User: How does a minibinder hold a surface where oily side chains lie among charged ones, covering the first kind without cutting the second off from water or a partner? The site belongs to a bacterial DUF5615 domain-containing protein.

Target: MRILADENIDAQLVLELRNLGEDVVFIAELNPGIKDQEVFDIASVEKRILLTSDKDFGEIVFRQKKITEGVILLRLSGLSISNKISKLLTLIKDHKPEIPHSFSVVTKNNIRIRRR

Starting binder: SRPARIVDSLMRVMMVRFNMRIRRYAPPGDRAEIARRMRRFTRRELAPLRRIPDAQELLRAIIAANKKVRAELRRLLREFRAANGGGGAAAALE

Predicted complex (target, then binder):
Amino acid sequence: MRILADENIDAQLVLELRNLGEDVVFIAELNPGIKDQEVFDIASVEKRILLTSDKDFGEIVFRQKKITEGVILLRLSGLSISNKISKLLTLIKDHKPEIPHSFSVVTKNNIRIRRR
Amino acid sequence: SRPARIVDSLMRVMMVRFNMRIRRYAPPGDRAEIARRMRRFTRRELAPLRRIPDAQELLRAIIAANKKVRAELRRLLREFRAANGGGGAAAALE
């Protein structure tokens, strides 16, 4: 998958996705304080799935007609990094074909995928 | 290789960002030249990173390289705007 990871995603999650062979660009590596509009433009031009932990931002991105590749929303606040990695890997292992063009939500308890 | 693929994806996104800034801030006649110089500079700065096998070391190297390429874009934009806006400096002397 081609992924754009939002600034607030844990770096270890990005490293793990890259270790699995996913094509991840991490916003925190580009510069601090990147504006939301530039994130939208990058995701649109590069045709990347947005990986974010910000529900409101994720919903806005997904509703944009120009950004149709999909969103992965992580709602894993309070979990250890090892548990966050485990939940993300379950999404990838079990649901990878369903993620494109979908709004995928990963919580402590479940995975919900809503196709566009 | 995995490091090379990461660096190649990073370069594509960096160039998308640079082209947005060049379009907004560069004199129109200079956009292609600034983009060409940025592509060359960025490729040169990123080339050594393609061989870094350690994930943590690569991440730190990417952050450092991005800082350098962003500084170069600012330098080029300043240089070409000064050359194009040299009339402003000349007007101040008038």
């Amino acid at each position: 998958m081609r992924i754009l990871a939002d600034e607030n995603i844990d770096a270890q999650l990005v490293l793990e996705l890259r270790n699995l062979g996913e094509d991840v660009v991490f916003i925190a590596e580009l510069n601090p304080g990147i504006k939301d509009q530039e994130v939208f433009d990058i995701a649109s031009v590069e045709k990347r799935i947005l990986l974010t932990s910000d529900k409101d931002f994720g919903e806005i991105v997904f509703r944009q007609k120009k950004i149709t590749e999909g969103v992965i929303l992580l709602r894993l606040s309070g979990l250890s990094i090892s548990n966050k990695i485990s939940k993300l890997l379950t999404l990838i292992k079990d649901h990878k074909p369903e993620i494109p063009h979908s709004f995928s939500v990963v919580t402590k308890n479940n995975i919900r995928i809503r196709r566009r | 290789s995995r490091p090379a693929r990461i660096v190649d994806s990073l370069m594509r996104v960096m160039m998308v960002r640079f082209n947005m800034r060049i379009r907004r801030y560069a004199p129109p006649g200079d956009r292609a030249e600034i983009a060409r110089r940025m592509r060359r500079f960025t490729r040169r700065e990123l080339a050594p990173l393609r061989r870094i096998p350690d994930a943590q070391e690569l991440l730190r190297a990417i952050i450092a390289a991005n800082k350098k390429v962003r500084a170069e874009l600012r330098r080029l934009l300043r240089e070409f705007r000064a050359a194009n806006g040299g009339g402003g400096a000349a007007a101040a002397l008038e």

Reply: It has to match both shape and polarity. Here, binder helix 1 runs from target Arg18 and Asn19, past Val25, to the helix carrying Glu38, Ile42 and Glu46. Binder helix 3 meets target Leu15 and the stretch from Glu29 to Asn31. Every structure and binding outcome discussed here is computed, and none is measured.

User: What does Met20Ala do in binder helix 1?

Reply: The design is predicted to bind much more weakly than the start. Met20 rests against target Asp41, and with alanine no reliable bound arrangement emerges. A lone methyl group probably cannot reach the surface that methionine covers.

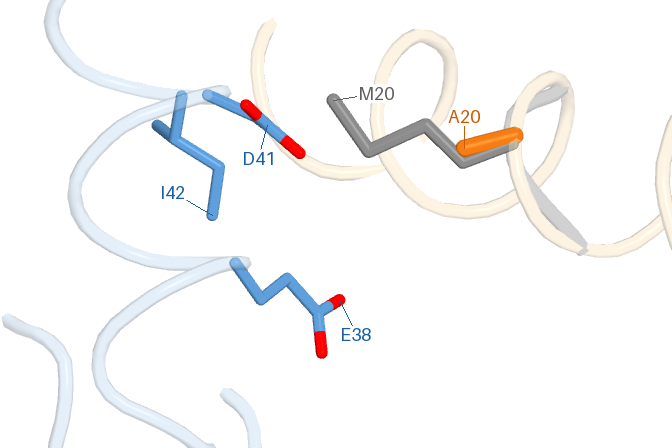
Met20Ala overlaid on the earlier pose, with the old side chain gray, the new one orange, and target Glu38, Asp41 and Ile42 blue. Each close-up shows one of several predicted models, with close polar atoms joined by dashes; a bond that most other predictions lack is treated as absent in the text.

User: And Leu59Ile, in helix 3?

Reply: A weaker binder than the start is expected. Leu59 touches target Leu15 and Glu29, while the isoleucine design cannot be placed with confidence. The two residues are equal in size, so branching nearer the backbone may be the difficulty.

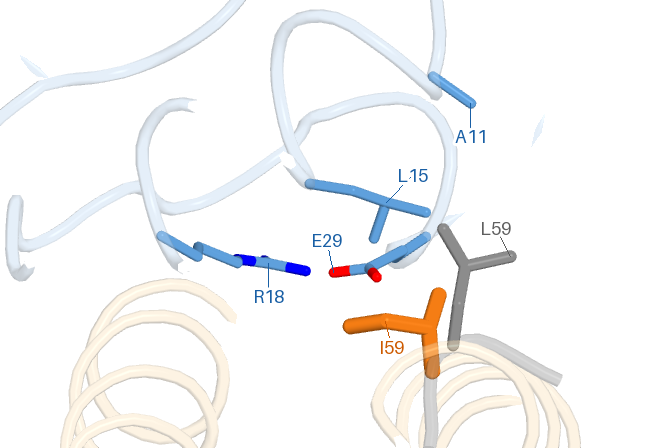
Leu59Ile overlaid on the earlier pose, near target Ala11, Leu15, Arg18 and Glu29.

User: What about Asn66Asp, along the same helix?

Reply: It is predicted to bind more weakly. Asn66 hydrogen-bonds to the backbone of target Glu29 and Leu30. The new geometry is uncertain, but aspartate lacks the amide's hydrogen-bond donor and would bring negative charge near that glutamate.

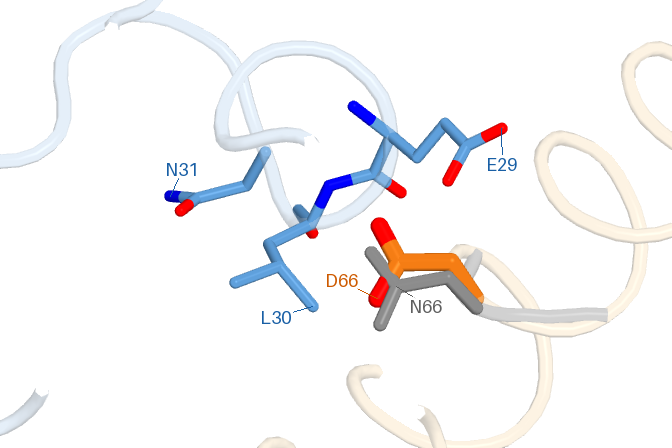
Asn66Asp overlaid on the earlier pose, beside target Glu29, Leu30 and Asn31.

User: How does Ile62Phe fare?

Reply: This design is expected to be a weaker binder. Ile62, in helix 3, leans against target Glu29. Phenylalanine leaves the docking unresolved, perhaps because its rigid ring needs more room.

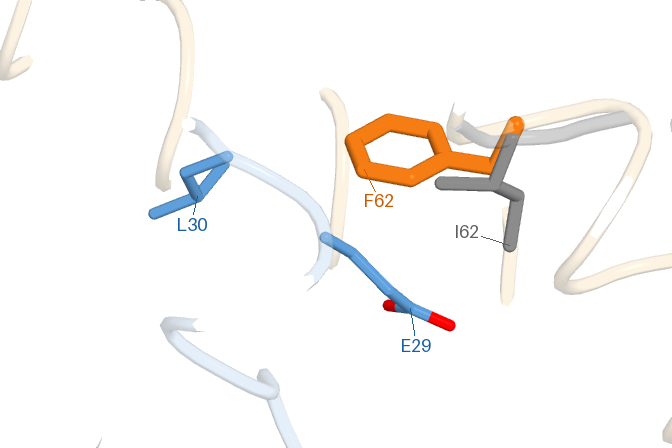
Ile62Phe overlaid on the earlier pose, beside target Glu29 and Leu30.

User: Back in helix 1, what does Val13Leu do?

Reply: Predicted binding is weaker than for the start. Val13 nestles among target Val25, Ile42 and Glu46. Leucine yields no dependable complex, although it is also nonpolar, which suggests that size or shape matters here.

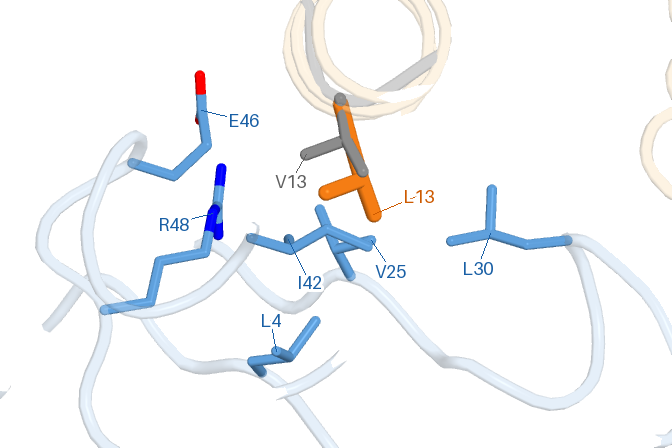
Val13Leu overlaid on the earlier pose, among target Val25, Leu30, Ile42 and Glu46.

User: And Val13His?

Reply: It is predicted to bind much more weakly, and its placement is unclear. A bulkier, polar ring plausibly suits target Val25 and Ile42 less well than valine's methyl groups do.

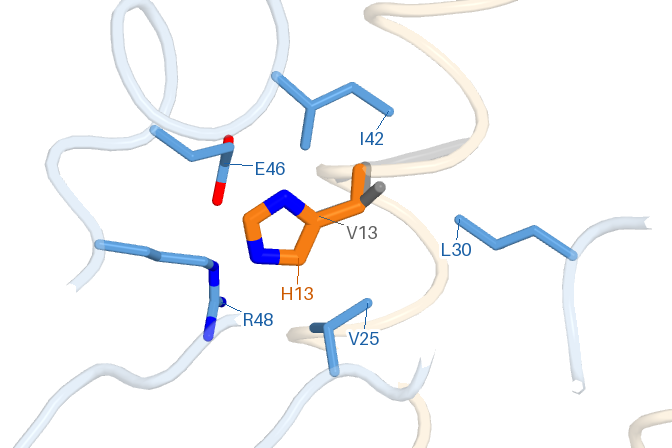
Val13His overlaid on the earlier pose, among target Val25, Ile42, Glu46 and Arg48.

User: What happens with Arg2Tyr, where helix 1 begins?

Reply: Predicted binding is about unchanged, so the start remains the running best. Binder Arg2 hydrogen-bonds to the backbone of target Arg18 and Asn19, whereas tyrosine lies against Arg18. That packing may offset the lost bonds.

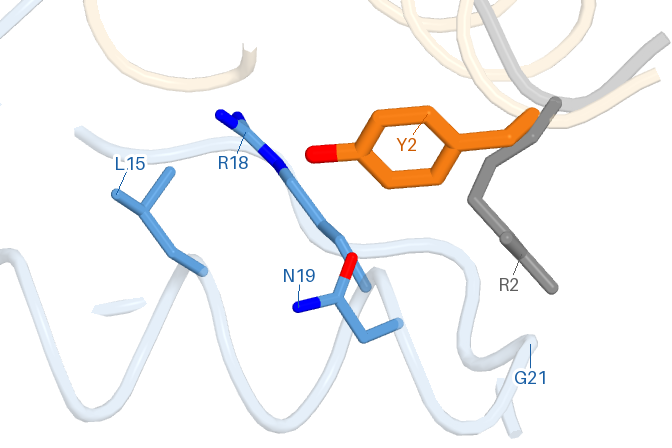
Arg2Tyr beside target Leu15, Arg18, Asn19 and Gly21.

User: And Ile6Trp, a turn further on?

Reply: The expectation is a weaker binder. Ile6 sits against target Arg18, and the tryptophan design has no trustworthy bound position. Its double ring may be too large for the space.

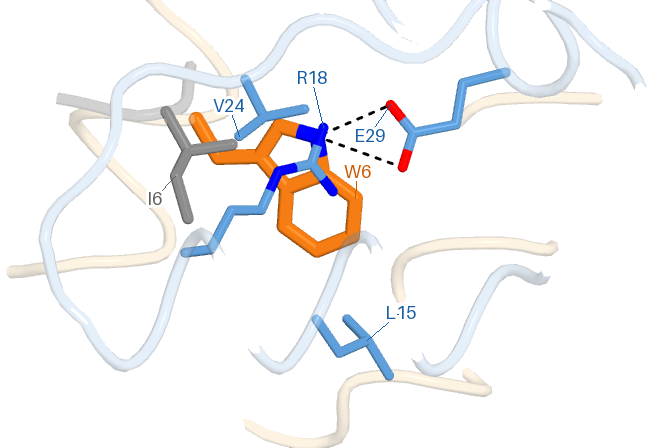
Ile6Trp near target Leu15, Arg18, Val24 and Glu29.

User: What does Leu59Met do?

Reply: It is predicted to bind much more tightly and becomes the running best. Methionine keeps leucine's contacts with target Leu15 and Glu29 and also reaches Ala11 and Phe26. A flexible, unbranched chain seems to extend where neither leucine nor isoleucine can. Elsewhere, binder Arg2 gains a hydrogen bond to target Asn19, while binder Ala55 and Gln56 lose their packing against target Leu15.

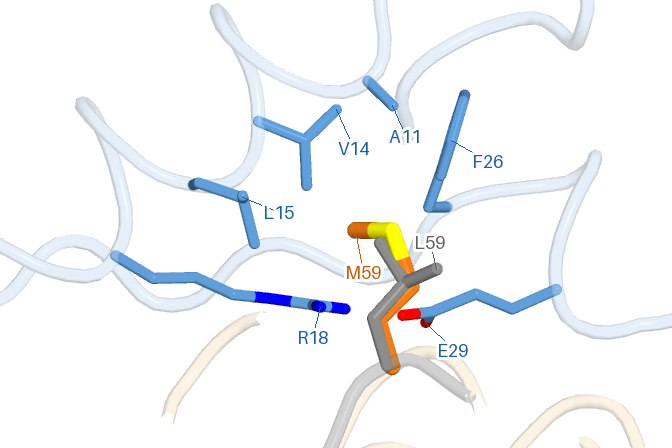
Leu59Met among target Ala11, Leu15, Phe26 and Glu29.

User: With Met59 kept, what about Leu10Phe?

Reply: A much weaker binder is expected. Leu10, in helix 1, only grazes target Val25 and Leu30, yet phenylalanine leaves the complex poorly defined. Light contact need not mean there is room for a ring.

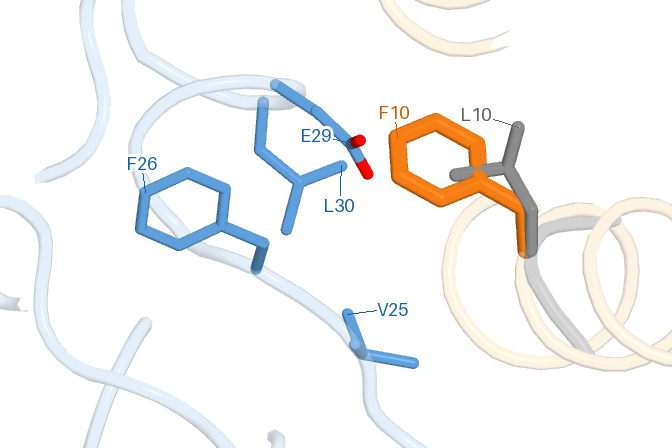
Leu10Phe near target Val25, Phe26, Glu29 and Leu30.

User: And Met14Gln, also in helix 1?

Reply: This design is predicted to bind more tightly, making it the running best. Met14 merely brushes target Leu30, whereas glutamine settles against it and hydrogen-bonds to its backbone. That bond may outweigh the losses elsewhere: binder Arg12's salt bridge to target Asp23, and the packing of binder Val13 and Asn66 against target Ile42 and Leu30, respectively.

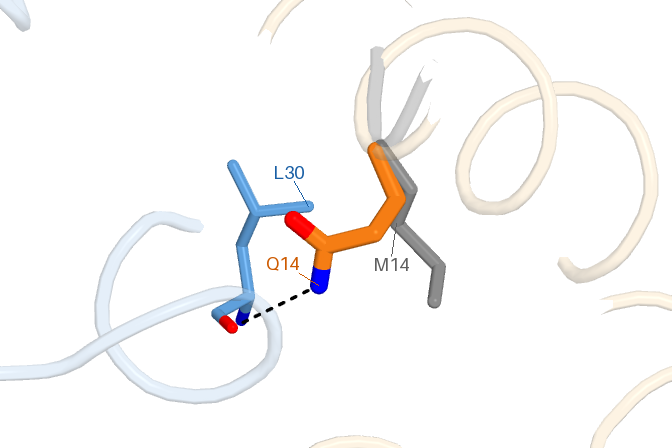
Met14Gln beside target Leu30.

User: Carrying Gln14 and Met59 forward, what does Val13Tyr do?

Reply: It is expected to be a much weaker binder. Tyrosine retains valine's contacts with target Val25, Leu30 and Glu46, adds Ile42 and Val45, and hydrogen-bonds to Glu46 and Arg48. However, binder Ser9 and Arg17 lose their respective hydrogen bonds to target Asp23 and Asn31, and binder Met20 leaves target Val45. The ring may make its contacts at the cost of unseating the helix.

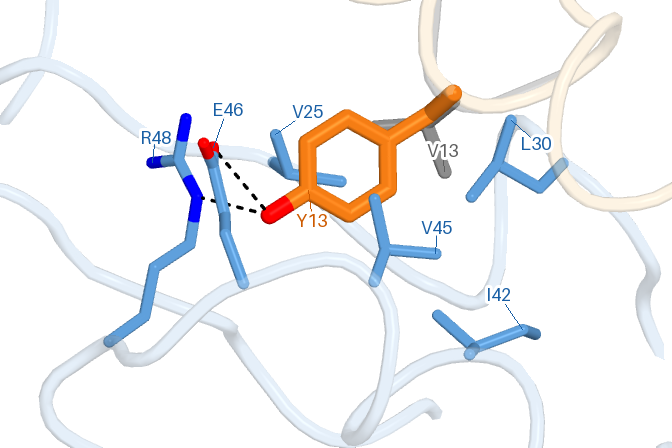
Val13Tyr among target Val25, Leu30, Ile42, Val45, Glu46 and Arg48.

User: How does Leu10Phe fare in this background?

Reply: The design is predicted to bind much more weakly. Leucine lightly touches target Arg18, Val25, Glu29 and Leu30, and phenylalanine presses against the latter two. Binder Arg70 loses contacts with target Leu30 and Asn31, as binder Met20 does with target Val45. Extra bulk again appears to disturb the surrounding fit.

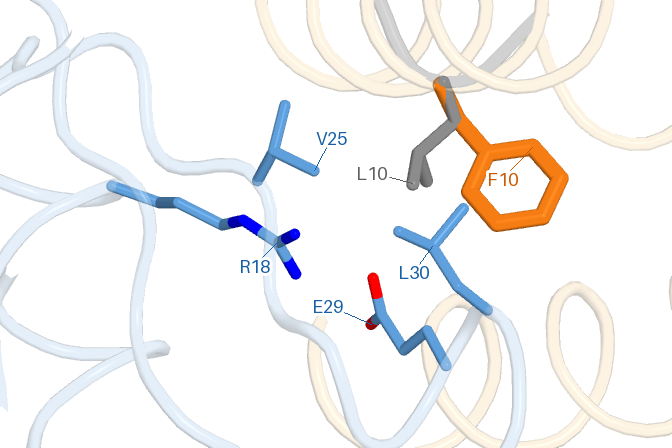
Leu10Phe near target Arg18, Val25, Glu29 and Leu30.

User: What about Gln14Arg?

Reply: Much weaker binding is predicted. Glutamine bonds to the backbone of target Leu30, while the arginine design finds no convincing placement. Taken with methionine, this suggests the spot prefers a neutral amide to a nonpolar chain or a longer, charged one.

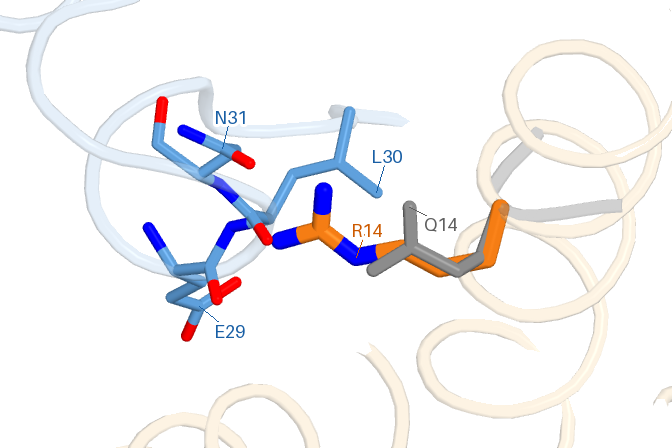
Gln14Arg overlaid on the earlier pose, beside target Glu29, Leu30 and Asn31.

User: And Arg17Ile, on the next turn of helix 1?

Reply: It is expected to be a stronger binder and takes over as the running best. Arginine's salt bridge with target Glu38 and hydrogen bond to Asn31 disappear, but isoleucine keeps target Leu30 and Ile42 and adds Ile34. This oily patch probably suits a compact hydrocarbon. Binder Arg21 now bonds to target Asn31, and binder Leu10 closes onto target Val25 and Leu30. Binder Met20 loses target Val45, and binder Arg70 its bond to Asn31.

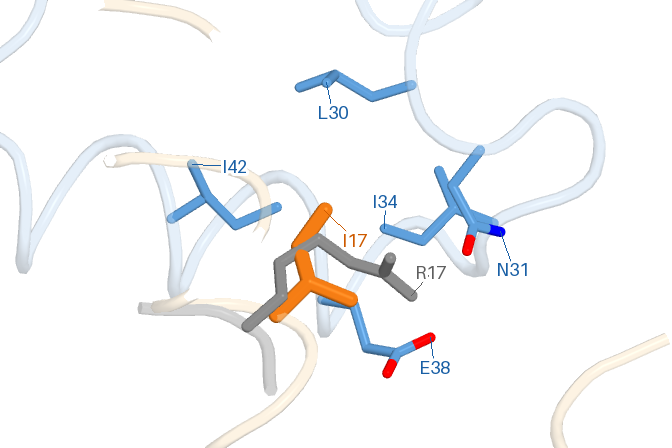
Arg17Ile among target Leu30, Asn31, Ile34, Glu38 and Ile42.

User: With Ile17 kept too, what does Ala55Pro do?

Reply: It is predicted to bind about as tightly, and the mutation is not kept. Either residue at this helix 3 position only skims target Leu15. Binder Met20 gains contacts with target Glu38 and Asp41, without evident benefit.

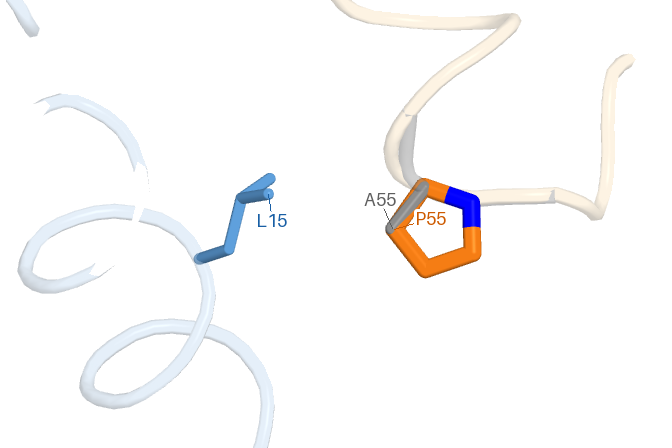
Ala55Pro near target Leu15.

User: How does Val13Leu fare on this running best?

Reply: A weaker binder is expected, as before. Leucine adds target Ile42 to valine's contacts, and binder Gln56 regains target Leu15. But binder Ser9 loses its bond to target Asp23, while binder Leu10 and Asn66 loosen from target Val25 and Leu30, respectively. As with histidine and tyrosine, a side chain larger than valine may crowd the interface.

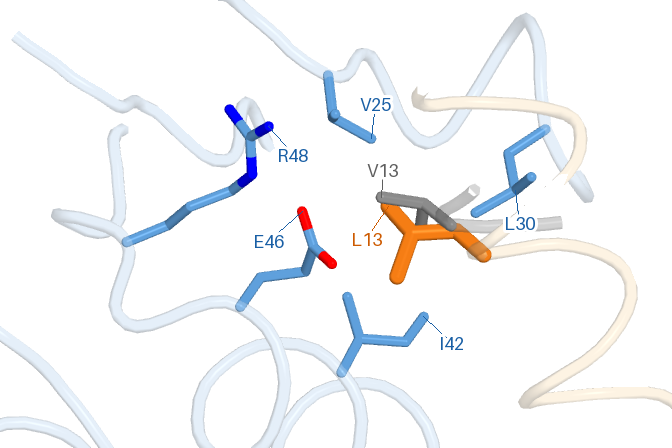
Val13Leu among target Val25, Leu30, Ile42, Glu46 and Arg48.

User: What about Phe18Ile?

Reply: Expected binding stays about level, so the running best stands. Although this position lies in binder helix 1, neither side chain makes lasting contact with the target.

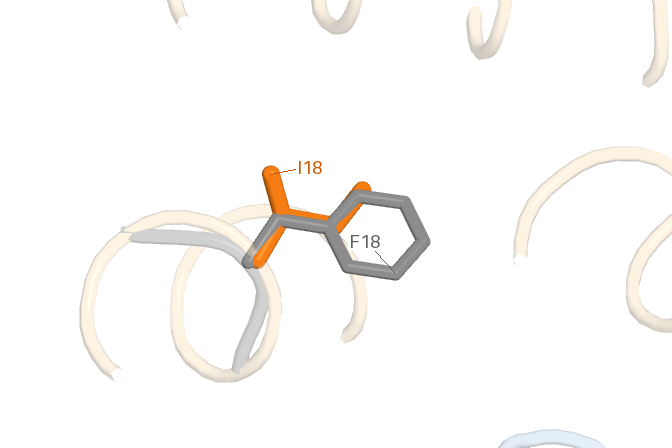
Phe18Ile, with no target residue close enough to draw.

User: And Ala89Gly, in helix 4?

Reply: No appreciable change in binding is predicted, and alanine stays. Neither residue consistently meets the target, which probably explains the indifference.

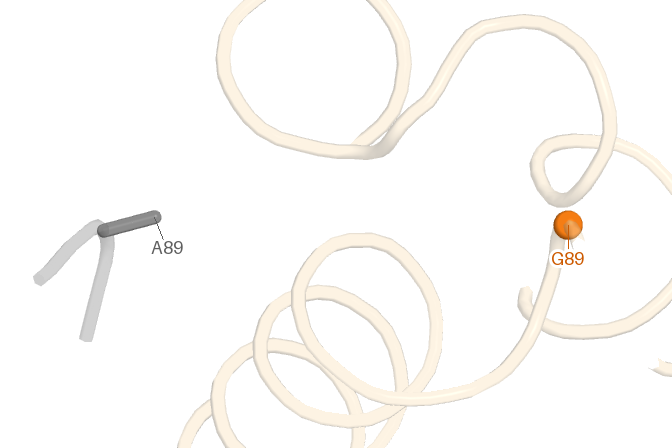
Ala89Gly, with the old binder overlaid on the new pose and no target residue close enough to draw.

User: Which design comes out best overall?

Reply: It is Met14Gln/Arg17Ile/Leu59Met, which is predicted to bind much more tightly than the start, with a confidently modelled interface.

Final binder: SRPARIVDSLMRVQMVIFNMRIRRYAPPGDRAEIARRMRRFTRRELAPLRRIPDAQELMRAIIAANKKVRAELRRLLREFRAANGGGGAAAALE

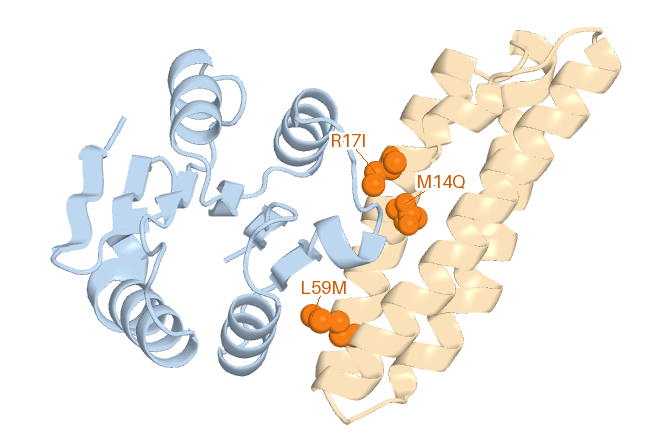
The final complex, with the target pale blue, the binder pale orange and the Met14Gln/Arg17Ile/Leu59Met side chains as orange spheres.

User: So what does this target want from a binder?

Reply: The predictions favor nonpolar side chains of particular shapes. Binder position 59 suits flexible methionine, reaching target Ala11, Val14, Leu15 and Phe26. Position 17 suits isoleucine against target Leu30, Ile34 and Ile42. Binder Leu10 and Val13 cover target Val25 and Leu30, binder Ile6 meets target Arg18, and binder Ile62 and Ile63 meet target Glu29.

Around that packing, they favor neutral amides at binder positions 14 and 66, bonding to the target backbone at Leu30 and Glu29. Binder Ser9 and Arg21 supply polar partners for target Asp23 and Glu38, though no mutation tests either directly.

They disfavor larger residues at binder positions 6, 10, 13 and 62, isoleucine at 59, arginine at 14 and aspartate at 66. Alanine at 20 is also costly in the starting design, although Met20 makes no steady contact in the final one. An added contact is worth judging by what the rest of the interface gives up for it.